A tryptophan on a short strand is the landmark of this site on a DUF177 domain-containing protein from a Bacillota bacterium. Nearby helices present a methionine and several glutamates. All structures and binding effects below are model predictions, and experiments might show otherwise.

Target: MNIDITRLKHGIMSSISLDENLDTTNVDLNNTGILDLKDIKIIGNITKDNMDNYMLDVKLSGIMVLPCSITLKPVDYEFSTEILGNIEEMLEEINEIHKKTENTIDIFPIIWENILMEIPIKVTSLDALNENISGDGWRLVTEDEEVKECNAFDKLKDLL

Starting minibinder: SRYLARMRLIYLPGGEPAYEVKIRDRRSGEPLTLEIFRPSEEKRRIFERLRRRLRSVESPEALREAVAEFLRDIERASQ

Predicted complex (target, then binder):
């Protein structure tokens, strides 16, 4: 997703509005556990600060199709998240150097990593956390409610 | 970086604000998700320190150490 930043770079505009649908037809889903992506939208803006930092502030939303953890049947999982931060810093963290053209920024790597972060969790723990799943001012999130709901429906069917 | 961390403001079921911290192992896909209660500027700075440290973390053992230090700092900031 290449964004033309010419007007922002030259100070003609204070922000660039984004209202985009992500084209997912050629996205590689291998090794993600995602069966399909549907209706991926990006809405928000890009701004420039006084130090030539480009800041991304968008809502990312859509549907992941995931296998149910017990039945393996496809389940539509709605997600919504916000991406807020320095574009160059986020790209550097991903090892994506994007200054191939002077007037465009490719934000797709940032969008992709944030989609991957929205994959529902299963119980995962580190050795340091195994003794405690919470402390003063924090807790570990161990399982998403949508996964539990899938399992609950199957148990109900067995009783009927 | 092997590990990517993100923090965002969320609202718990009771309407109270919290920080959600997600750390993803890009090699395995394994997530770690934490809720940090009662957001504050000090806790935001603690998270930024973790994010910077994660740039040099390449193993699960180093991750555990980084997360443990982060959580100790959060606990101190919560007193």
């Amino acid at each position: 997703m290449n964004i033309d930043i010419t007007r922002l770079k030259h100070g003609i505009m204070s922000s660039i509005s984004l209202d985009e649908n992500l084209d997912t037809t050629n996205v590689d889903l291998n090794n993600t556990g995602i069966l399909d992506l549907k209706d991926i939208k990006i809405i928000g803006n890009i701004t420039k600060d006084n130090m030539d930092n480009y800041m991304l502030d968008v809502k990312l939303s859509g549907i992941m199709v995931l296998p149910c953890s017990i039945t393996l049947k496809p389940v539509d999982y709605e997600f919504s998240t916000e991406i807020l931060g320095n574009i160059e810093e986020m790209l550097e963290e991903i090892n994506e150097i994007h200054k191939k053209t002077e007037n465009t920024i490719d934000i797709f790597p940032i969008i992709w990593e944030n989609i991957l972060m929205e994959i529902p969790i299963k119980v995962t723990s580190l050795d340091a956390l195994n003794e405690n799943i919470s402390g003063d001012g924090w807790r570990l999130v161990t399982e998403d409610e949508e996964v539990k709901e899938c399992n609950a429906f199957d148990k109900l069917k067995d009783l009927l | 970086s092997r590990y990517l961390a993100r923090m965002r403001l969320i609202y718990l079921p009771g309407g109270e604000p919290a920080y959600e911290v997600k750390i993803r192992d890009r090699r395995s896909g394994e997530p770690l998700t934490l809720e940090i209660f009662r957001p504050s500027e000090e806790k935001r700075r603690i998270f930024e320190r973790l994010r910077r440290r994660l740039r040099s973390v390449e193993s699960p053992e180093a991750l555990r150490e980084a997360v443990a230090e982060f959580l100790r700092d959060i606990e101190r900031a919560s007193q």

The binder's third strand pairs with the target strand carrying Trp138. Each variant is compared with the parent, the best design so far. Mutations are always in the binder, and residues numbered 80 or higher belong to the target.

## Variant 1: L34F

Leu34, on the pairing strand, rests against the target's Trp138 and Leu140. L34F is predicted to be neutral. Phenylalanine touches the same partners, suggesting that either hydrophobic side chain fits, while binder Arg55 loses its salt bridge to Glu89.

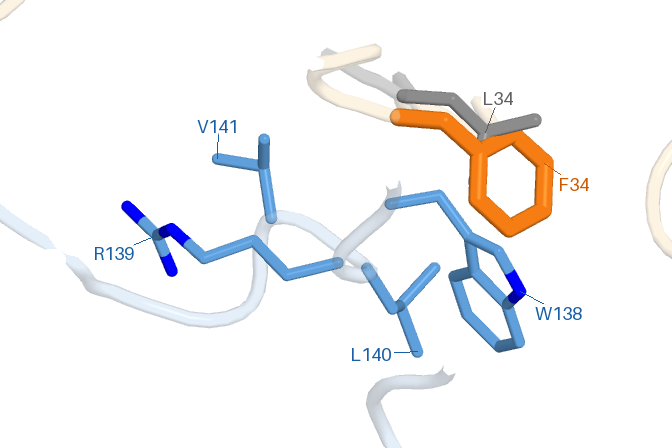
L34F near Trp138 and Leu140, with the old side chain gray, the new one orange and target residues blue. These views use one predicted model apiece and draw its polar contacts as dashes; only those that persist from model to model count as bonds in the text.

## Variant 2: R6T/E35D/Q79N

Arg6 lies against target Met117, Glu35 pairs with Arg139 through both backbone and charge, and Gln79 grazes Asp136. The combination is predicted to be strongly deleterious, leaving no reliable binding mode. Aspartate may be too short for the salt bridge, but the three effects cannot be separated.

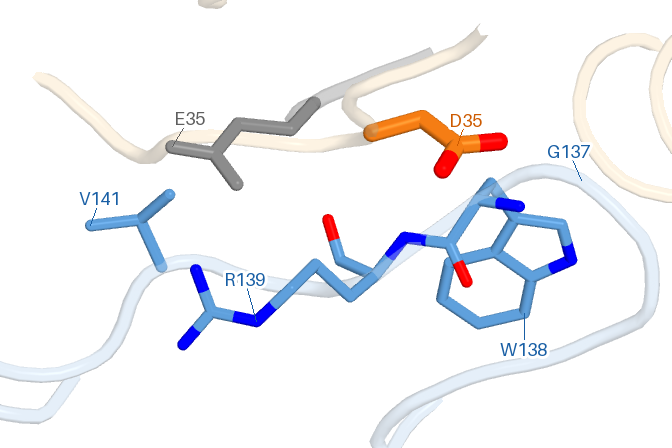
E35D near target Arg139 and Val141, overlaid on the parent's pose.

## Variant 3: S78N

Ser78, late in the second helix, touches target Asp136. The prediction for S78N is neutral. Asparagine hydrogen-bonds to Asp136 and reaches Gly137, but at a probably exposed edge, such a bond may merely replace one to water.

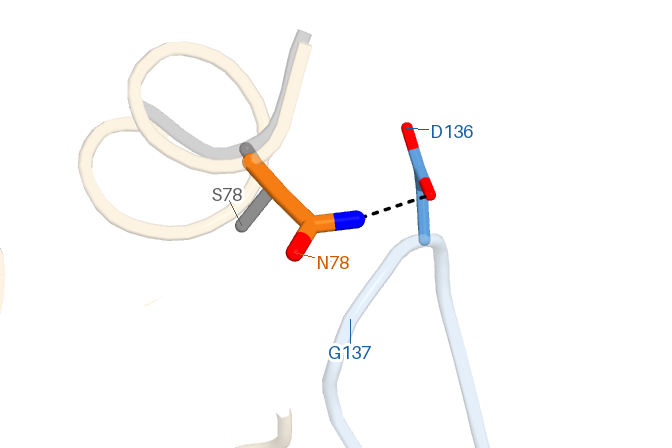
S78N beside target Asp136 and Gly137.

## Variant 4: L4M/K22N/I74R

Leu4 contacts the target's Glu93, Ile94 and Glu113, Lys22 hydrogen-bonds to the Met117 backbone, and Ile74 leans on Trp138. Together these mutations are predicted to be highly deleterious, and the binder cannot be placed with confidence. Putting a charge in place of Ile74 is one possible cause.

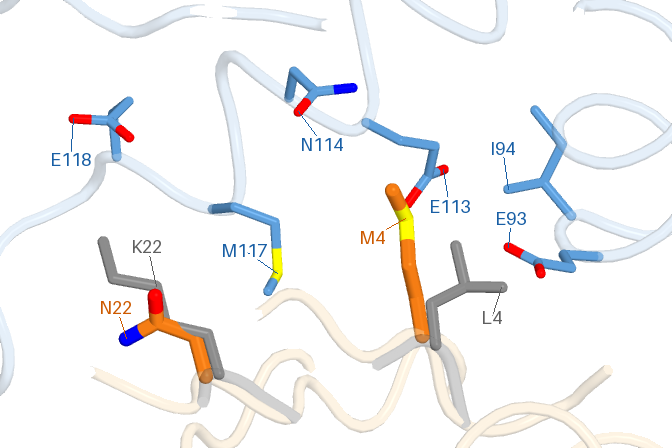
L4M and K22N near target Glu93, Ile94, Glu113 and Met117.

## Variant 5: R24E/L32A/L71I

Arg24 lies across target Leu116 and Met117, Leu32 meets Leu140, and Leu71 meets Trp138. A strongly deleterious effect is predicted, with no dependable complex. Reversing a charge near the target's glutamates and trimming hydrophobic contact could both contribute.

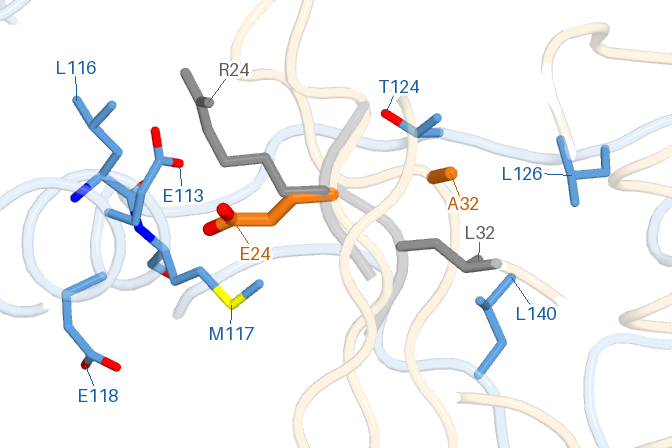
R24E and L32A near target Leu116, Met117 and Leu140, overlaid on the parent's pose.

## Variant 6: T33V

Thr33 pairs its backbone with target Val141 and touches Ile121. T33V is predicted to be severely deleterious, and the docking becomes uncertain. Valine nearly matches threonine in shape and can make the same backbone bonds, so the contacts do not explain this result.

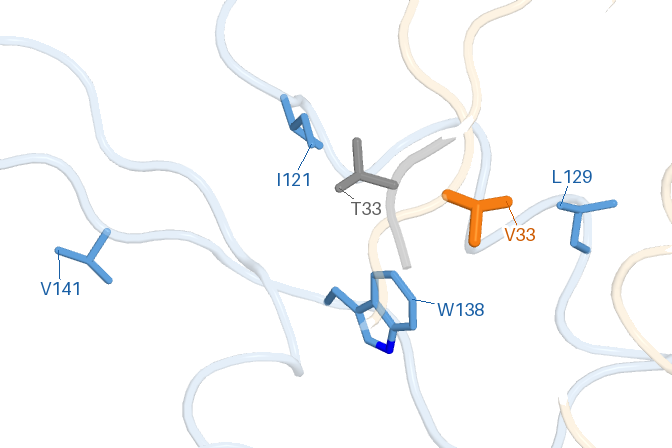
T33V near target Ile121 and Val141.

## Variant 7: A68L

Ala68, in the second helix, has no consistent partner on the target. A68L comes out neutral in the prediction. Leucine reaches Leu129, and binder Arg8 and Arg38 gain polar contacts with Ser80 and Asp136, yet these additions bring no clear advantage.

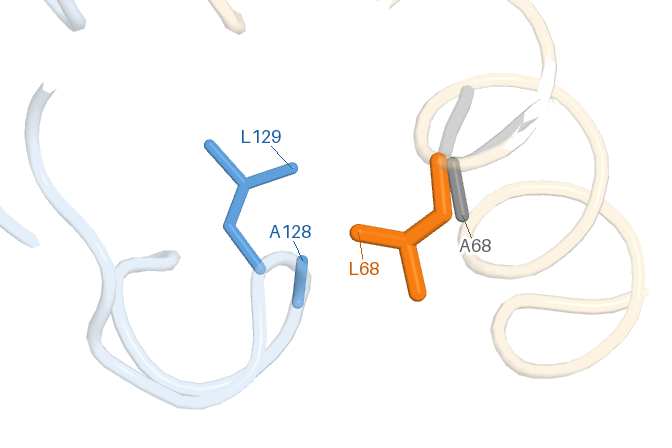
A68L beside target Ala128 and Leu129.

## Variant 8: L71F

Leu71 is one of the side chains surrounding target Trp138. Its replacement with phenylalanine is predicted to be neutral. The ring keeps Trp138 and adds Leu129, but binder Leu34 loses the tryptophan, so the extra bulk may simply redistribute the packing.

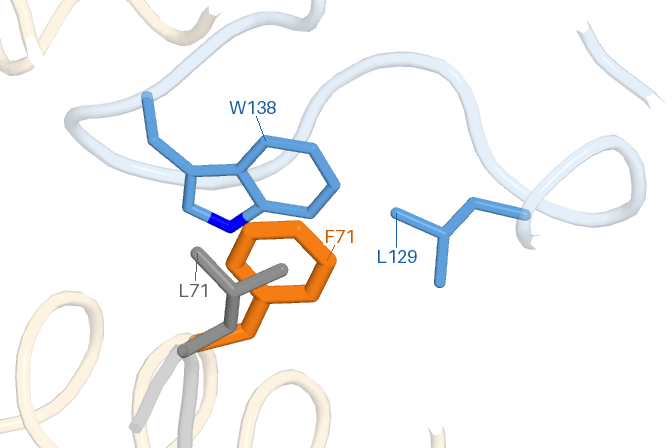
L71F with target Leu129 and Trp138.

## Variant 9: R8H/L34F/S78N

Arg8, on the first strand, hydrogen-bonds to target Thr81 and forms a salt bridge with Glu118. Leu34 contacts Trp138 and Leu140, and Ser78 touches Asp136. The trio is predicted to be beneficial and becomes the parent.

His8 hydrogen-bonds to the Glu82 backbone, Phe34 and Asn78 behave as they did singly, and binder Arg6 now engages Thr81 and Glu118. Because L34F and S78N were each neutral, the gain could come from R8H or from the combination.

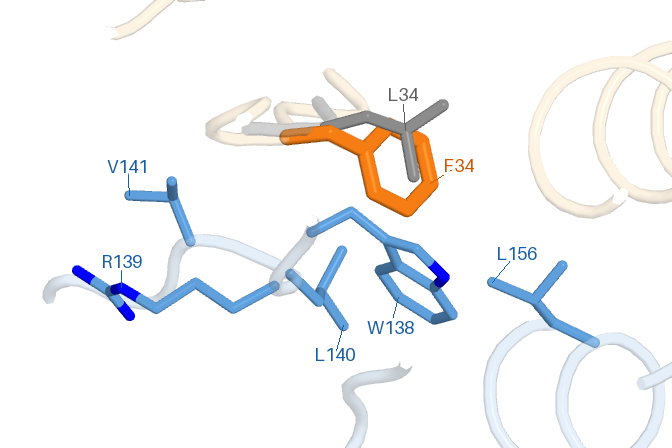
The L34F mutation of this variant, near target Trp138 and Leu140.

## Variant 10: R6P/E35S/R55Q

Arg6, Glu35 and Arg55 form salt bridges with the target: to Glu118, to Arg139, and to Glu89 and Glu93, respectively. The set is predicted to be strongly deleterious, and no credible binding mode remains. All three charges disappear, and proline may also distort the first strand.

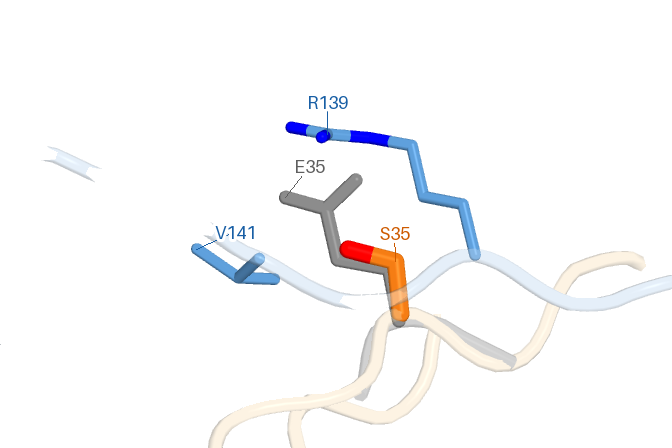
E35S near target Arg139 and Val141, overlaid on the parent's pose.

## Variant 11: R51E/R64L/E75I

Arg51 pairs with target Glu89 and Glu93, Arg64 has no stable contact, and Glu75 touches Asp136 and hydrogen-bonds to Trp138. The predicted effect is highly deleterious, with the binder's placement unresolved. Glu51 would face like charges and Ile75 cannot make the side-chain hydrogen bond, though neither is isolated here.

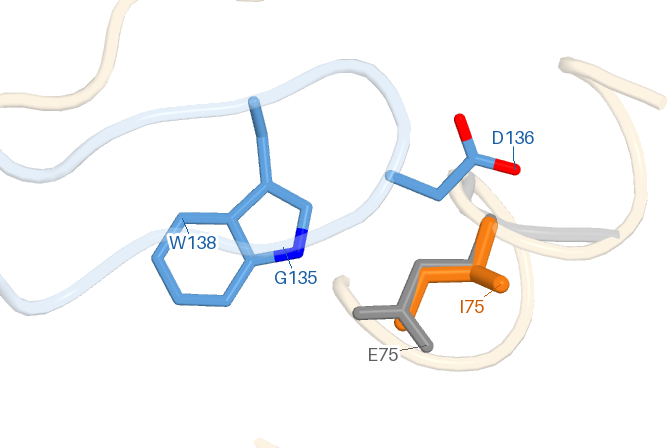
E75I near target Asp136 and Trp138, overlaid on the parent's pose.

## Variant 12: R6Y

In the parent, Arg6 reaches target Thr81 and Glu118. R6Y is predicted to be strongly deleterious. Tyrosine instead hydrogen-bonds to Asn114 and rests on Met117. These contacts apparently cannot replace a positive charge facing an acidic surface.

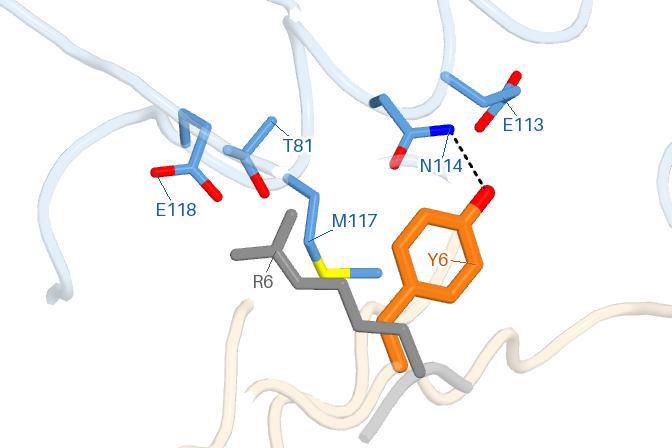
R6Y among target Thr81, Asn114, Met117 and Glu118.

## Variant 13: E75L

Glu75 lies against target Asp136 and Trp138 and hydrogen-bonds to the latter. On its own, E75L is predicted to be deleterious. Leucine keeps only Asp136, binder Ile74 also loses Trp138, and Asn78 shifts its hydrogen bond to the Asp136 backbone. The glutamate probably helps hold this helix against the tryptophan.

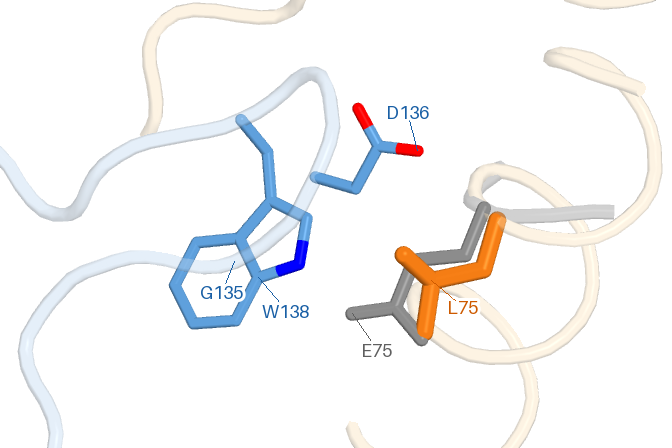
E75L beside target Asp136 and Trp138.

## Variant 14: S1D/R6W/E30R

Ser1 makes a backbone hydrogen bond with target Glu93, Arg6 engages Thr81 and Glu118, and Glu30 has no regular partner. This variant is predicted to be deleterious, and it docks differently. Asp1 forms a salt bridge with Arg139, Trp6 meets Val141, and Arg30 stays unengaged. These contacts reflect a rearranged complex and say little about any single mutation.

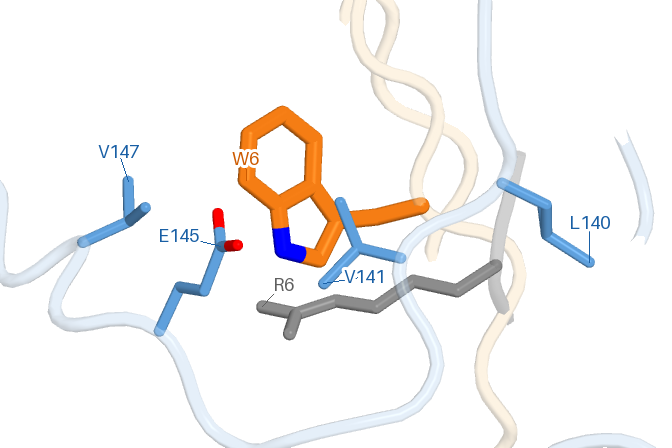
R6W near target Leu140 and Val141, with the parent binder overlaid on the new pose.

## Variant 15: P31I

Pro31, early in the pairing strand, touches target Ile121. P31I is predicted to be beneficial and is carried forward. Isoleucine contacts Met117 instead. Its branched side chain plausibly covers the methionine well, and it suits a strand better than proline does.

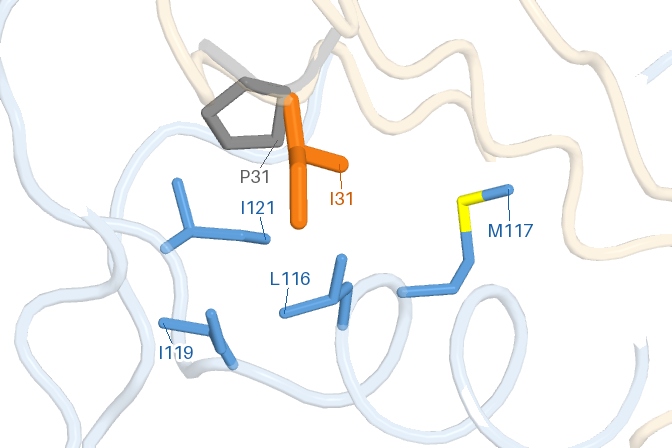
P31I near target Met117 and Ile121.

## Variant 16: F37S

Phe37, in the loop after that strand, makes a backbone hydrogen bond with target Gly137 and also contacts Trp138 and Arg139. The prediction is beneficial, so F37S joins the parent.

Serine gives up Trp138 and Arg139 but keeps the backbone pairing and adds a side-chain hydrogen bond to the Gly137 backbone. A small polar residue may fit this spot better than a ring. Distant shifts could also contribute: binder Arg6 trades Glu118 for Glu93, His8 gains Thr81, and Leu4 gains Ile94.

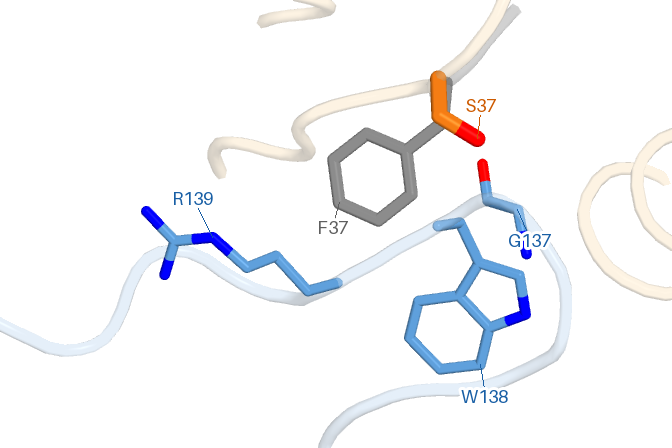
F37S beside target Gly137, Trp138 and Arg139.

## Variant 17: R26K

From a binder loop, Arg26 lies against target Ile94, hydrogen-bonds to its backbone and forms a salt bridge with Glu113. R26K is predicted to be strongly deleterious. Lysine keeps the hydrogen bond but loses the packing and the salt bridge, and the distant shifts seen with F37S reverse. Arginine's broad guanidinium group can probably serve several partners in a way that lysine's amine cannot.

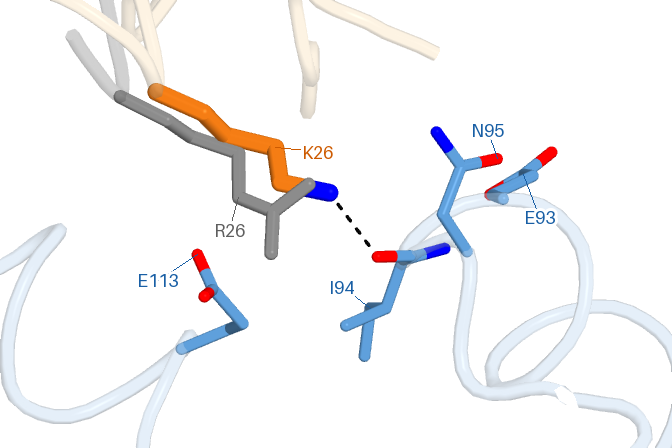
R26K near target Ile94 and Glu113.

## Variant 18: R26L

Here leucine replaces the same arginine between target Ile94 and Glu113. A severely deleterious effect is predicted, with no trustworthy docking. Leucine offers neither charge nor a side-chain hydrogen bond, which supports the inference that this position needs arginine's combination of reach and polarity.

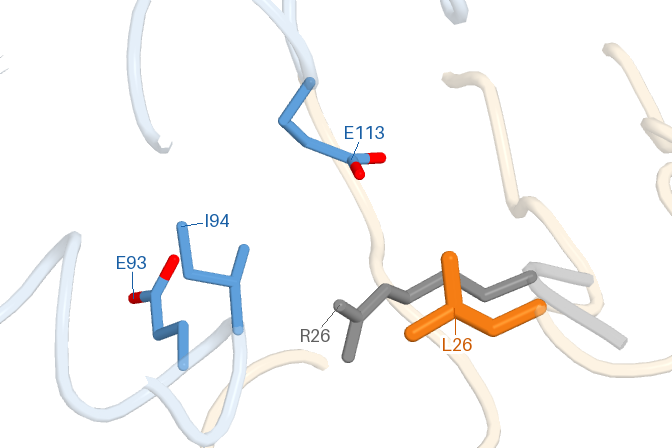
R26L near target Ile94 and Glu113.

## Variant 19: N78T

Asn78 touches target Asp136 and Gly137 and hydrogen-bonds to the aspartate. N78T is predicted to be neutral, so the parent stands. Threonine touches both residues without the hydrogen bond, suggesting again that this bond matters little.

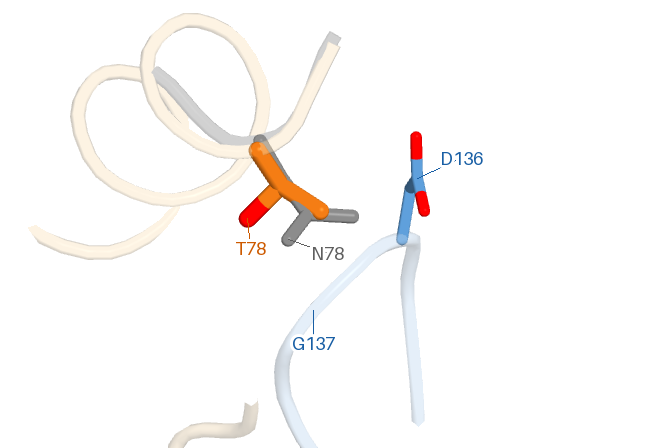
N78T beside target Asp136 and Gly137.

## What the target asks of a binder

The best design carries R8H/P31I/L34F/F37S/S78N, and its predicted binding is far better than that of the starting design, with a confidently modelled interface.

Final sequence: SRYLARMHLIYLPGGEPAYEVKIRDRRSGEILTFEISRPSEEKRRIFERLRRRLRSVESPEALREAVAEFLRDIERANQ

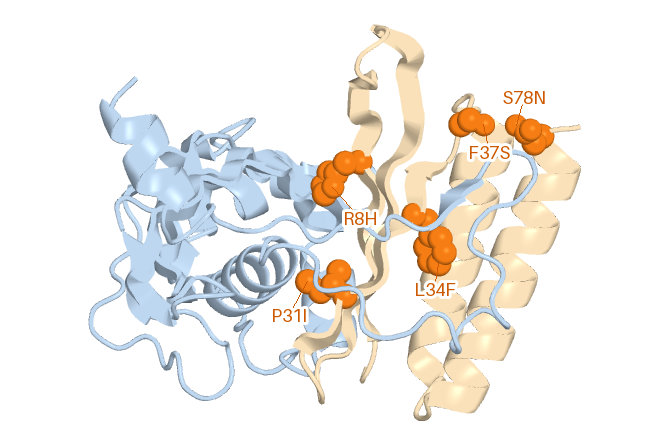
The final complex, with the target pale blue, the binder pale orange and the mutated side chains as orange spheres.

The predictions favor a binder strand paired with the target from Gly137 to Val141, with threonine at 33, a small polar residue at 37, and Glu35 facing Arg139, although Glu35 was never changed alone. Around Trp138, they favor hydrophobic side chains at 34, 71 and 74, together with a hydrogen-bonding glutamate at 75. Leucine and phenylalanine serve equally at 34 and 71, and position 78 tolerates serine, asparagine or threonine.

Against the target's helices, the predictions favor isoleucine at 31 on Met117, and arginines at 6 and 26 facing the glutamates. His8, near Thr81 and Glu82, is supported only as part of a combination. They disfavor replacing either arginine, even with lysine at 26, and swapping Thr33 or Glu75 for a hydrophobic residue. More tentatively, they argue against acidic residues at 24 and 51, near the target's own negative charges.